# Mutational analysis of a minibinder against a bacterial transposase family protein

The target was a transposase family protein from bacteria.

Target sequence: MELNGYRLLLPEGTLDYFDLVDVKESVNEVVFYLEEKNIVPEKYTDQDIESKGFYAPVIVQDFPLRGKKVFLNIRRRRWLLKKHNEYISRNWRMVAEGTRMTQDFASFLKELY

Starting binder sequence: SRKVIYLAANEENEADAIEQARDALADAVASGEAIVVTITVSANPSSSDAVFAAMDLVDKLQNRGVDNITLELTRDGDELRITITVEQ

This is the structural model for those sequences.
Amino acid sequence: MELNGYRLLLPEGTLDYFDLVDVKESVNEVVFYLEEKNIVPEKYTDQDIESKGFYAPVIVQDFPLRGKKVFLNIRRRRWLLKKHNEYISRNWRMVAEGTRMTQDFASFLKELY
Amino acid sequence: SRKVIYLAANEENEADAIEQARDALADAVASGEAIVVTITVSANPSSSDAVFAAMDLVDKLQNRGVDNITLELTRDGDELRITITVEQ
């Protein structure tokens, strides 16, 4: 499936943090599957850290697109901070507060009207 | 033995609703029971705090090995519906 056209339908800034890995379109709905890029959060870039897969998806219902319900299936990544044997993740509240582009993306993570 | 819990949150009781969700999820996980917790949040400023609190609950449970957990965010008019599901 070619995903390029679908990328234009995502909130601005989404693809800075996530890869669009699949889209499933049916008669009544479209589901966008998003996976967080393996880009270590800035706070930890100089530490001994290992990607440890994804958290369970967050499923967000967005405004309809051309009469179809839209869902975003969002898989956020976690990392193991080896020094403390502790899982860490990106601070999405801080991302949401940081810029206008990030604020459009933050609507994507908080709730959408 | 599936539990279903509905909670209503607003500016005055959002922390209490999140705490009740936390307690219900912890009890169900400890008992090996399936549960659905739905929190309906009035729009105004608590919506984002409730979303992040719910994500934190789910992430912490998954870090402790709870594998069959999902979080769904849906809009219903002026309200946000946060649904956390743990399956057996």

All structures and effects on binding described here came from computation, and none was measured experimentally.

## Trial 1. V51N+D59E

Both mutations lay in the binder's second helix. Val51 had no stable contact, while Asp59 packed against target Tyr55 and formed a salt bridge with target Arg76. With V51N+D59E, predicted association deteriorated sharply, and the starting design remained the baseline. No reliable pose emerged. The longer glutamate may have misplaced the charge, or the polar asparagine may have destabilised the helix.

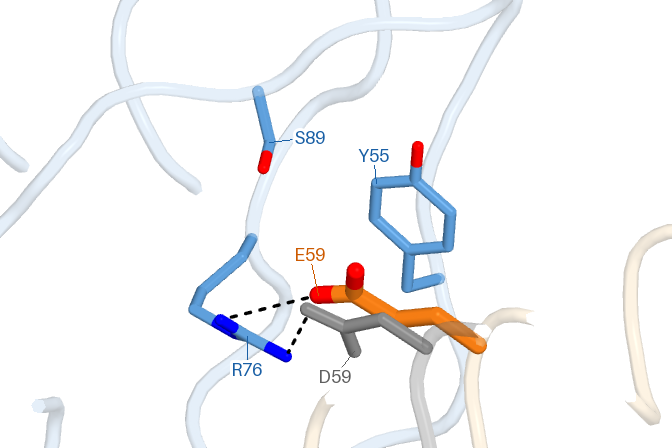
D59E near target Tyr55, Arg76 and Ser89, with the old side chain gray, the new one orange and target residues blue. These views use one predicted model apiece and draw its polar contacts as dashes; the text follows the consensus of the predictions, so the two can differ.

## Trial 2. R75Y

Arg75, in the binder's third strand, rested against target Tyr113. The complex with the R75Y variant was predicted to be about as tight as the baseline, which was retained. In a shifted pose, the tyrosine lay against target Val60 and Lys110 and made a backbone hydrogen bond with target Gln61. These contacts perhaps offset the one lost.

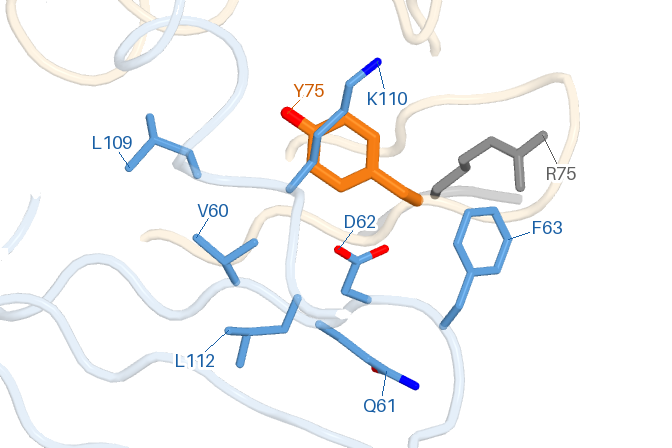
R75Y with target Val60, Gln61 and Lys110.

## Trial 3. Q62K+R75K

Binder Gln62, in the second helix, touched target Tyr55 and Ala56 and hydrogen-bonded to the latter's backbone, while Arg75 met target Tyr113. Modelling Q62K+R75K suggested severely impaired binding, and the pair was discarded. The variant could not be placed with confidence. Lys62 may have been repelled by nearby target Arg78, although its effect was not isolated.

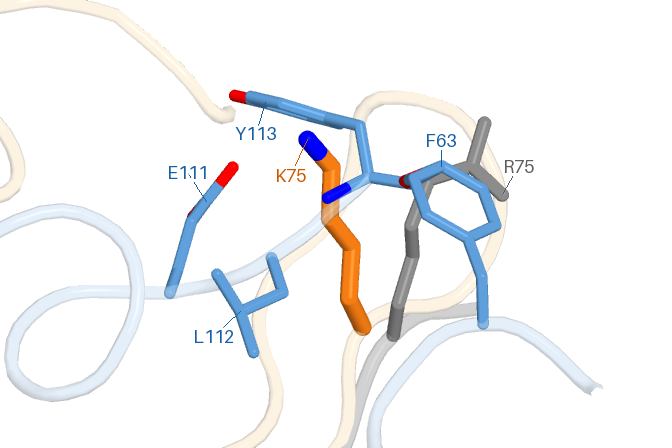
R75K, overlaid on the earlier pose, near target Phe63, Leu112 and Tyr113.

## Trial 4. F52D+Q62D

Phe52, in the binder's second helix, packed against target Trp92 and Arg93, and Gln62 against target Tyr55 and Ala56. With F52D+Q62D, computed association weakened, and the baseline stood. The binder moved, and Asp52 only grazed target Arg93. Asp62 gained a salt bridge with target Arg78, but binder Asn63 lost its hydrogen bond to target Tyr55. The new ion pair apparently could not repay these losses.

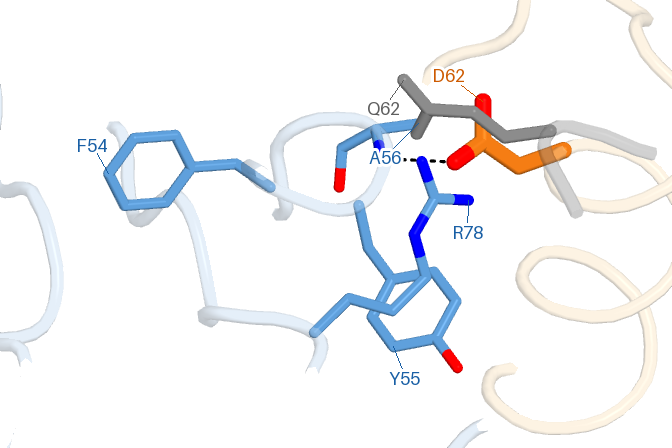
Q62D with target Tyr55, Ala56 and Arg78.

## Trial 5. N63M+I69N

Binder Asn63, in the second helix, hydrogen-bonded to target Tyr55 and Arg78 and packed against Tyr55 and Tyr87. Ile69, in the third strand, brushed target Ala56. The N63M+I69N variant was predicted to bind far less tightly than the baseline and was dropped. It had no dependable pose. Methionine could not reproduce the amide's hydrogen bonds, a plausible cause, although Asn69 may also have contributed.

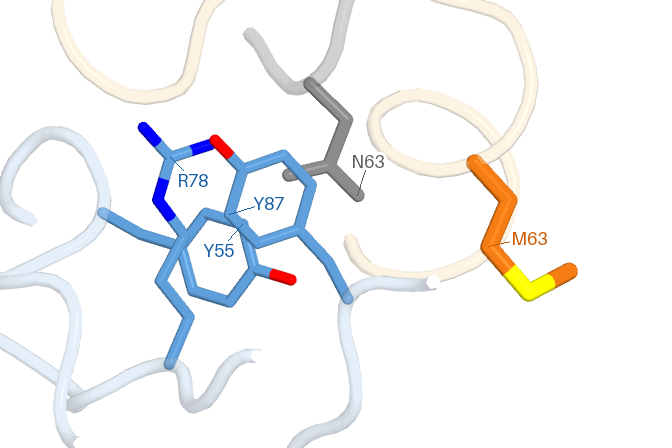
N63M, overlaid on the earlier pose, with target Tyr55, Arg78 and Tyr87.

## Trial 6. E72L+T74Q

In the binder's third strand, Glu72 lay against target Ile59 and Thr74 against target Gln61. In the model, E72L+T74Q enhanced binding, and the variant became the baseline. Leu72 still packed against Ile59, while Gln74 formed a hydrogen bond with Gln61. Pairing nonpolar with nonpolar and amide with amide probably suited this target strand, though neither mutation was tested alone.

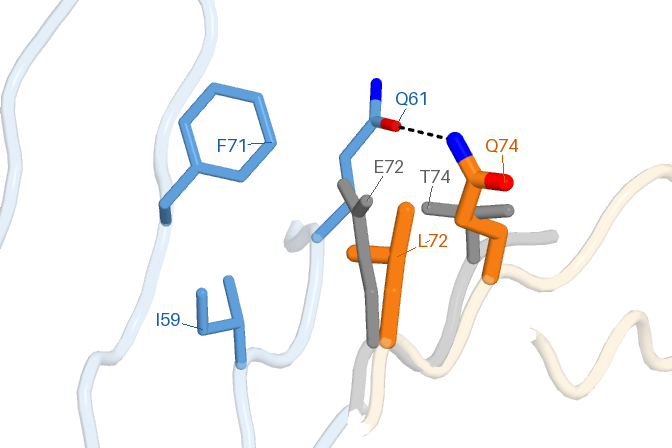
E72L+T74Q with target Ile59, Gln61 and Phe71.

## Trial 7. N63T+L71K

Binder Asn63 hydrogen-bonded to target Tyr55 and Arg78. Leu71, in the third strand, packed against target Val58 and paired with the backbone of target Ile59. With N63T+L71K, predicted association fell steeply, leaving the baseline unchanged. No trustworthy complex was obtained. Threonine may have been too short to reach the asparagine's partners, and lysine would have brought charge into a nonpolar contact.

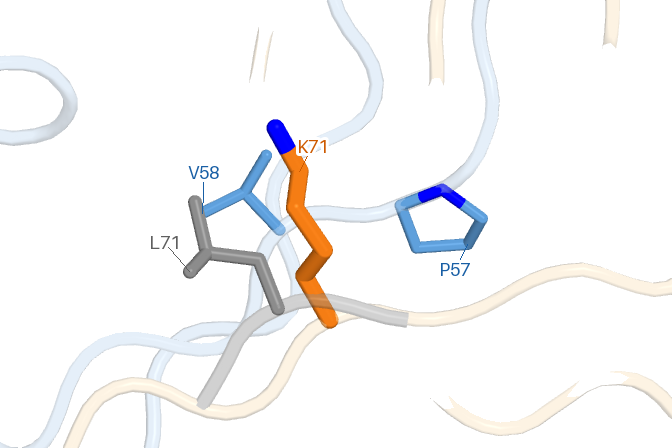
L71K near target Pro57 and Val58.

## Trial 8. F52E+Q74Y

Binder Phe52 lay against target Trp92 and Arg93, and Gln74 hydrogen-bonded to target Gln61. The F52E+Q74Y complex was computed to be weaker than the baseline and was set aside. The pose changed, with Glu52 forming a salt bridge to Arg93 and Tyr74 merely resting against Gln61. The bridge seemingly did not compensate for losing both aromatic packing and a hydrogen bond.

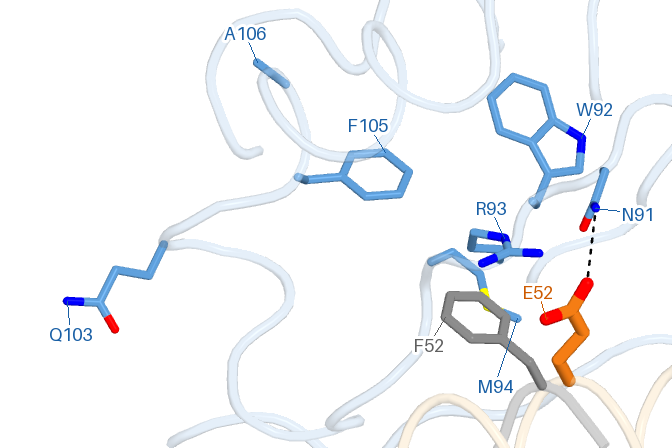
F52E with target Asn91, Trp92 and Arg93.

## Trial 9. S46G+F52Q

Ser46, in the binder's second helix, had no persistent target contact, whereas Phe52 met target Trp92 and Arg93. When modelled, S46G+F52Q impaired binding, so neither mutation was kept. The binder repositioned, and neither new residue engaged the target consistently. Loss of the phenyl ring was the likelier cause, although glycine can also loosen a helix.

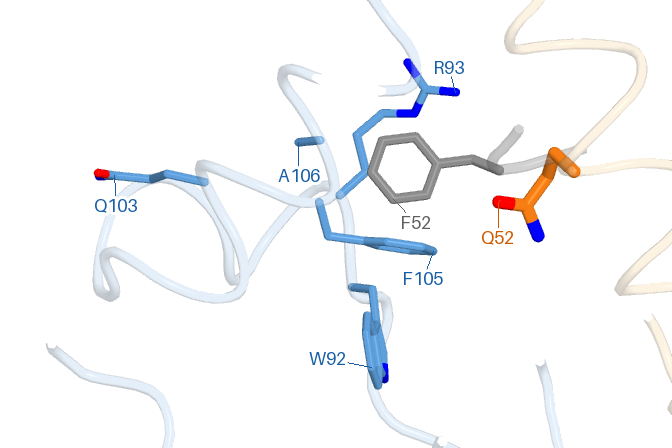
F52Q near target Trp92, Arg93 and Phe105.

## Trial 10. F52M

This trial changed only binder Phe52, the partner of target Trp92 and Arg93. With F52M, predicted association declined, and the baseline was retained. Met52 made only glancing contact with target Asn91 and Arg93, although binder Ser48 gained a hydrogen bond to Arg93. Hydrophobicity alone thus appeared insufficient. A flat ring probably fitted the indole and guanidinium groups better than a flexible chain.

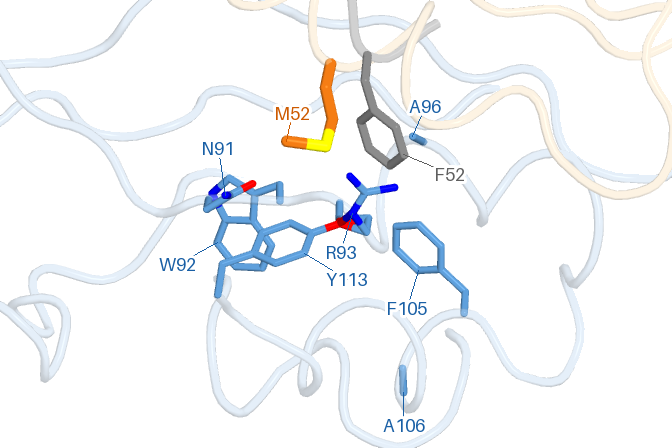
F52M with target Asn91, Trp92 and Arg93.

## Trial 11. F52V+L72M

Binder Phe52 contacted target Trp92 and Arg93, and Leu72 contacted target Ile59. The F52V+L72M variant was expected to bind less tightly than the baseline and was not adopted. In an altered pose, Met72 reached both Ile59 and Phe71 of the target, but Val52 retained only Arg93. Losing Trp92 again offered the simplest explanation.

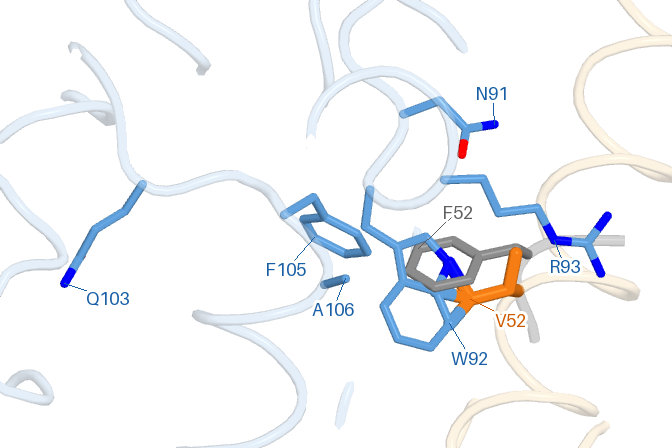
F52V with target Trp92, Arg93 and Phe105.

## Trial 12. D59A+L72R

Binder Asp59 touched target Tyr55 and paired with target Arg76, while Leu72 packed against target Ile59. The model indicated that D59A+L72R impaired binding, and the baseline stood. Ala59 kept Tyr55 but forfeited the salt bridge. Arg72 kept Ile59 and hydrogen-bonded to target Gln61. Binder Met55 gained contacts with target Arg76 and Trp92, whereas binder Leu73 left target Val60. The lost bridge and strand packing probably outweighed the gains.

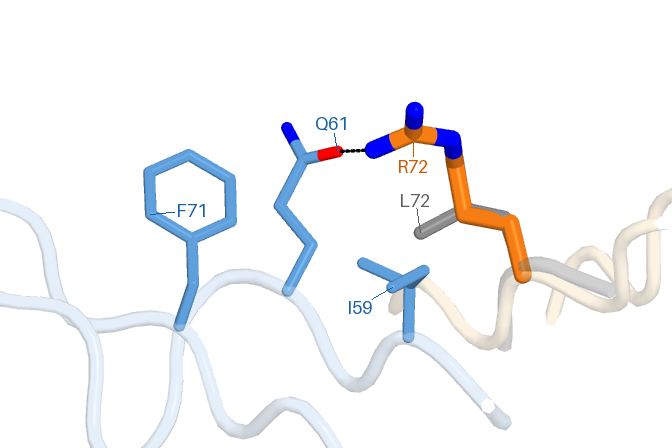
L72R with target Ile59, Gln61 and Phe71.

## Trial 13. Q62R+L73Y

Binder Gln62 contacted target Tyr55 and the Ala56 backbone. Leu73, in the third strand, packed against target Val58 and Val60 and made backbone hydrogen bonds with Ile59 and Gln61. With Q62R+L73Y, computed association deteriorated greatly, and the pair was rejected. The binder's placement became uncertain. Tyrosine may have crowded the valines, or arginine may have been repelled by target Arg78.

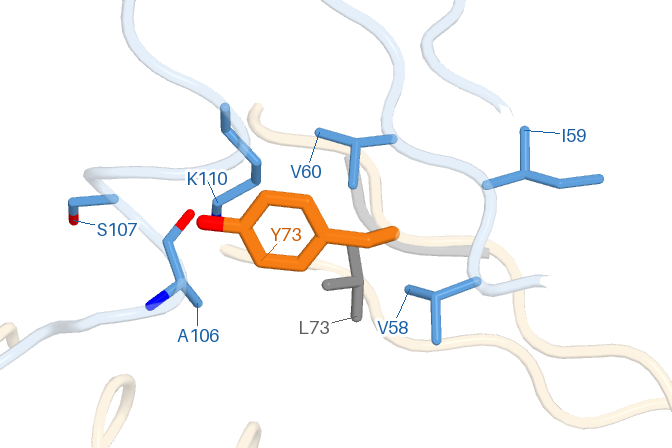
L73Y, overlaid on the earlier pose, with target Val58, Ile59 and Val60.

## Trial 14. S48E+Q62K

Ser48, in the binder's second helix, grazed target Arg93, and Gln62 bonded to the target's Ala56 backbone. The S48E+Q62K complex was predicted to be looser than the baseline, which was kept. Glu48 formed a salt bridge with Arg93 but approached the like-charged target Glu97, while Lys62 retained only target Tyr55. As the binder shifted, its Asp49 lost Arg93, and its Phe52 exchanged target Trp92 and Arg93 for Asn91 and Ala96. The new bridge may simply have displaced better contacts.

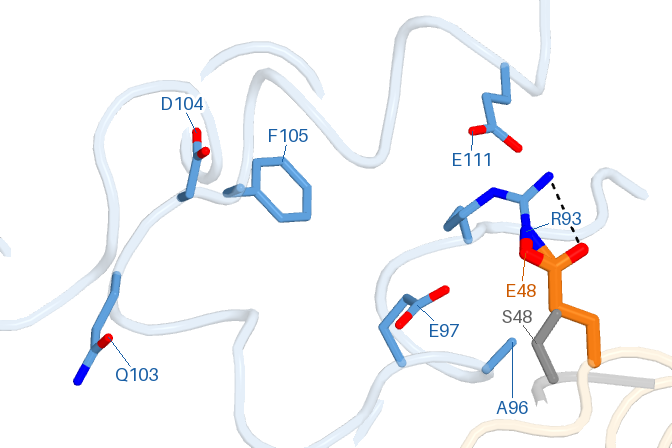
S48E with target Arg93, Ala96 and Glu97.

## Trial 15. L72A+L80F

Binder Leu72 packed against target Ile59, while Leu80, in the fourth strand, had no regular target contact. As modelled, L72A+L80F strongly impaired binding and was discarded. The pose moved, leaving Ala72 scarcely touching Ile59 and Phe80 brushing target Tyr113. Alanine probably covered too little nonpolar surface, and the bulkier phenylalanine may have disturbed the binder's own packing.

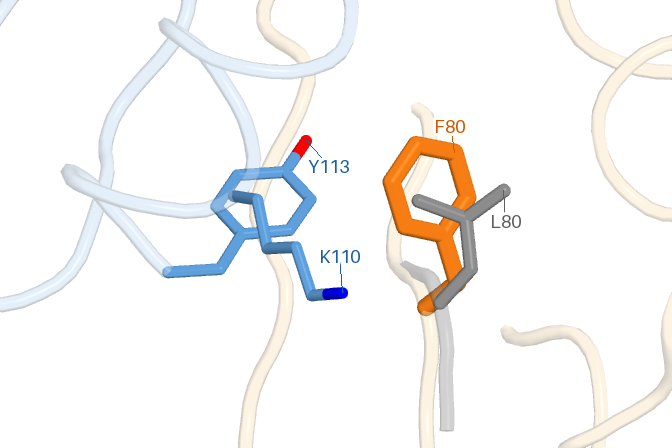
L80F near target Lys110 and Tyr113.

## Trial 16. S48G+I69M

Binder Ser48 and Ile69 made only marginal contacts, with target Arg93 and Ala56 respectively. With S48G+I69M, predicted association improved, and this variant became the baseline. Gly48 had no lasting contact, and Met69 lightly touched target Ala56 and Pro57. Nearby, binder Thr70 gained packing against target Ile59, and Leu71 a backbone hydrogen bond with Pro57. Extended strand pairing may explain the gain, which could not be assigned to either mutation.

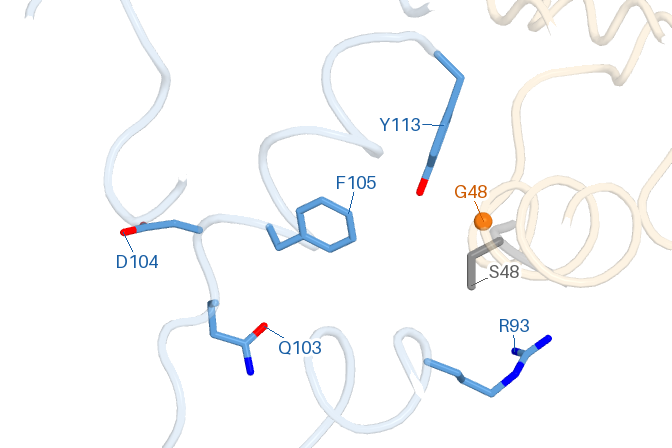
S48G near target Arg93, Gln103 and Phe105.

## Trial 17. M55Q+L71I

Met55, in the binder's second helix, lay against target Arg76. Leu71 packed against target Val58 and paired with the Pro57 and Ile59 backbone. The M55Q+L71I variant was computed to bind about as tightly as the baseline and did not replace it. Ile71 preserved the leucine's contacts, and Gln55 added hydrogen bonds to target Arg76 and Asn91. The pose shifted, however, separating binder Asp49 and Phe52 from target Arg93, and Leu73 from target Val60. Gains and losses apparently cancelled.

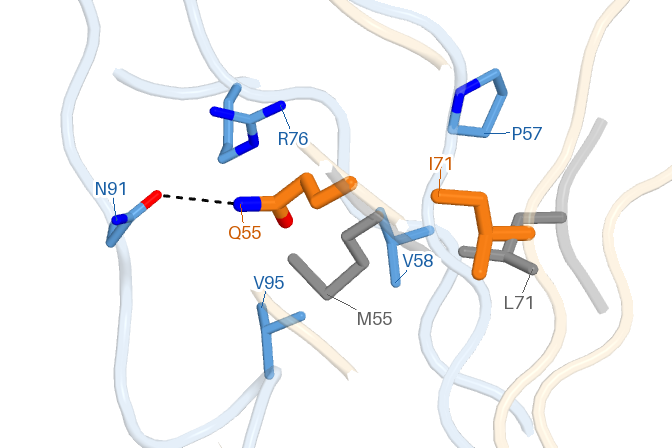
M55Q+L71I with target Pro57, Val58, Arg76 and Asn91.

## Trial 18. D49F+D59G

Asp49 and Asp59, in the binder's second helix, formed salt bridges with target Arg93 and Arg76 respectively. In the prediction, D49F+D59G severely impaired binding, and the baseline was retained. The binder moved, with Phe49 meeting target Ala96 and Gly59 hardly reaching Arg76. Binder Asn63 and Thr70 also lost packing against target Tyr55 and Ile59 respectively. Removing both carboxylates probably unmoored the helix.

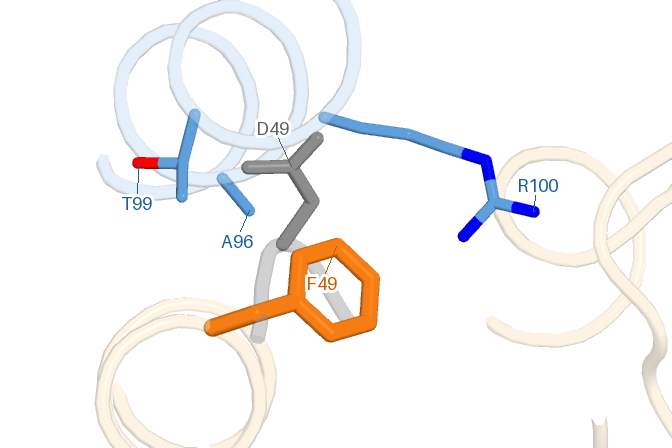
D49F, with the old binder overlaid on the new pose, near target Ala96, Thr99 and Arg100.

## Trial 19. Q62V

Binder Gln62 packed against target Tyr55 and hydrogen-bonded to the target's Ala56 backbone. With Q62V, predicted association strengthened, and the variant became the baseline. Val62 kept the Tyr55 contact without the hydrogen bond, which was therefore dispensable in the model. A compact, uncharged side chain may have sat more comfortably against the ring, though the contacts alone did not explain the gain.

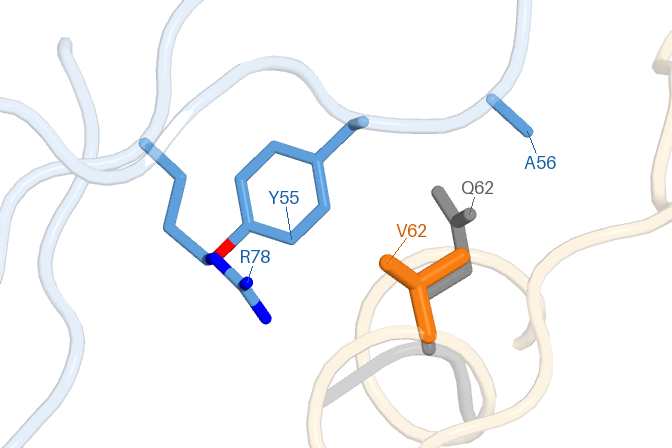
Q62V with target Tyr55, Ala56 and Arg78.

## The final design and the target's preferences

The best design carried S48G+Q62V+I69M+E72L+T74Q. Its interface was modelled with confidence, and its predicted binding far exceeded that of the starting design.

Final binder sequence: SRKVIYLAANEENEADAIEQARDALADAVASGEAIVVTITVSANPSSGDAVFAAMDLVDKLVNRGVDNMTLLLQRDGDELRITITVEQ

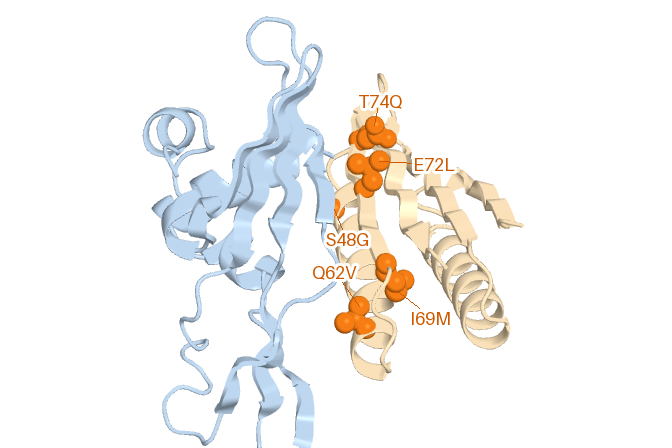
The final complex, with the target pale blue, the binder pale orange and side chains that differ from the start as orange spheres.

The predictions favoured a binder whose third strand paired with the backbone of target Pro57, Ile59 and Gln61. Aliphatic side chains suited binder positions 71 to 73, covering target Val58, Ile59, Val60 and Phe71, and glutamine at 74 supplied a hydrogen bond to target Gln61. Position 75 tolerated tyrosine, and isoleucine at 71 preserved the local contacts.

Along the second helix, the predictions favoured aspartates at 49 and 59 opposite target Arg93 and Arg76, and phenylalanine at 52 against target Trp92 and Arg93. They also favoured valine at 62 against target Tyr55, and asparagine at 63 bonding to target Tyr55 and Arg78.

Changes to avoid, on these predictions, included non-aromatic residues at 52, charge at 62, replacement of Asp59 or Asn63, lysine at 71, alanine at 72 and tyrosine at 73. Apart from F52M, these were tested only alongside other mutations, so their individual costs remained inferences. New salt bridges repeatedly failed to improve predicted binding when established contacts were lost with them.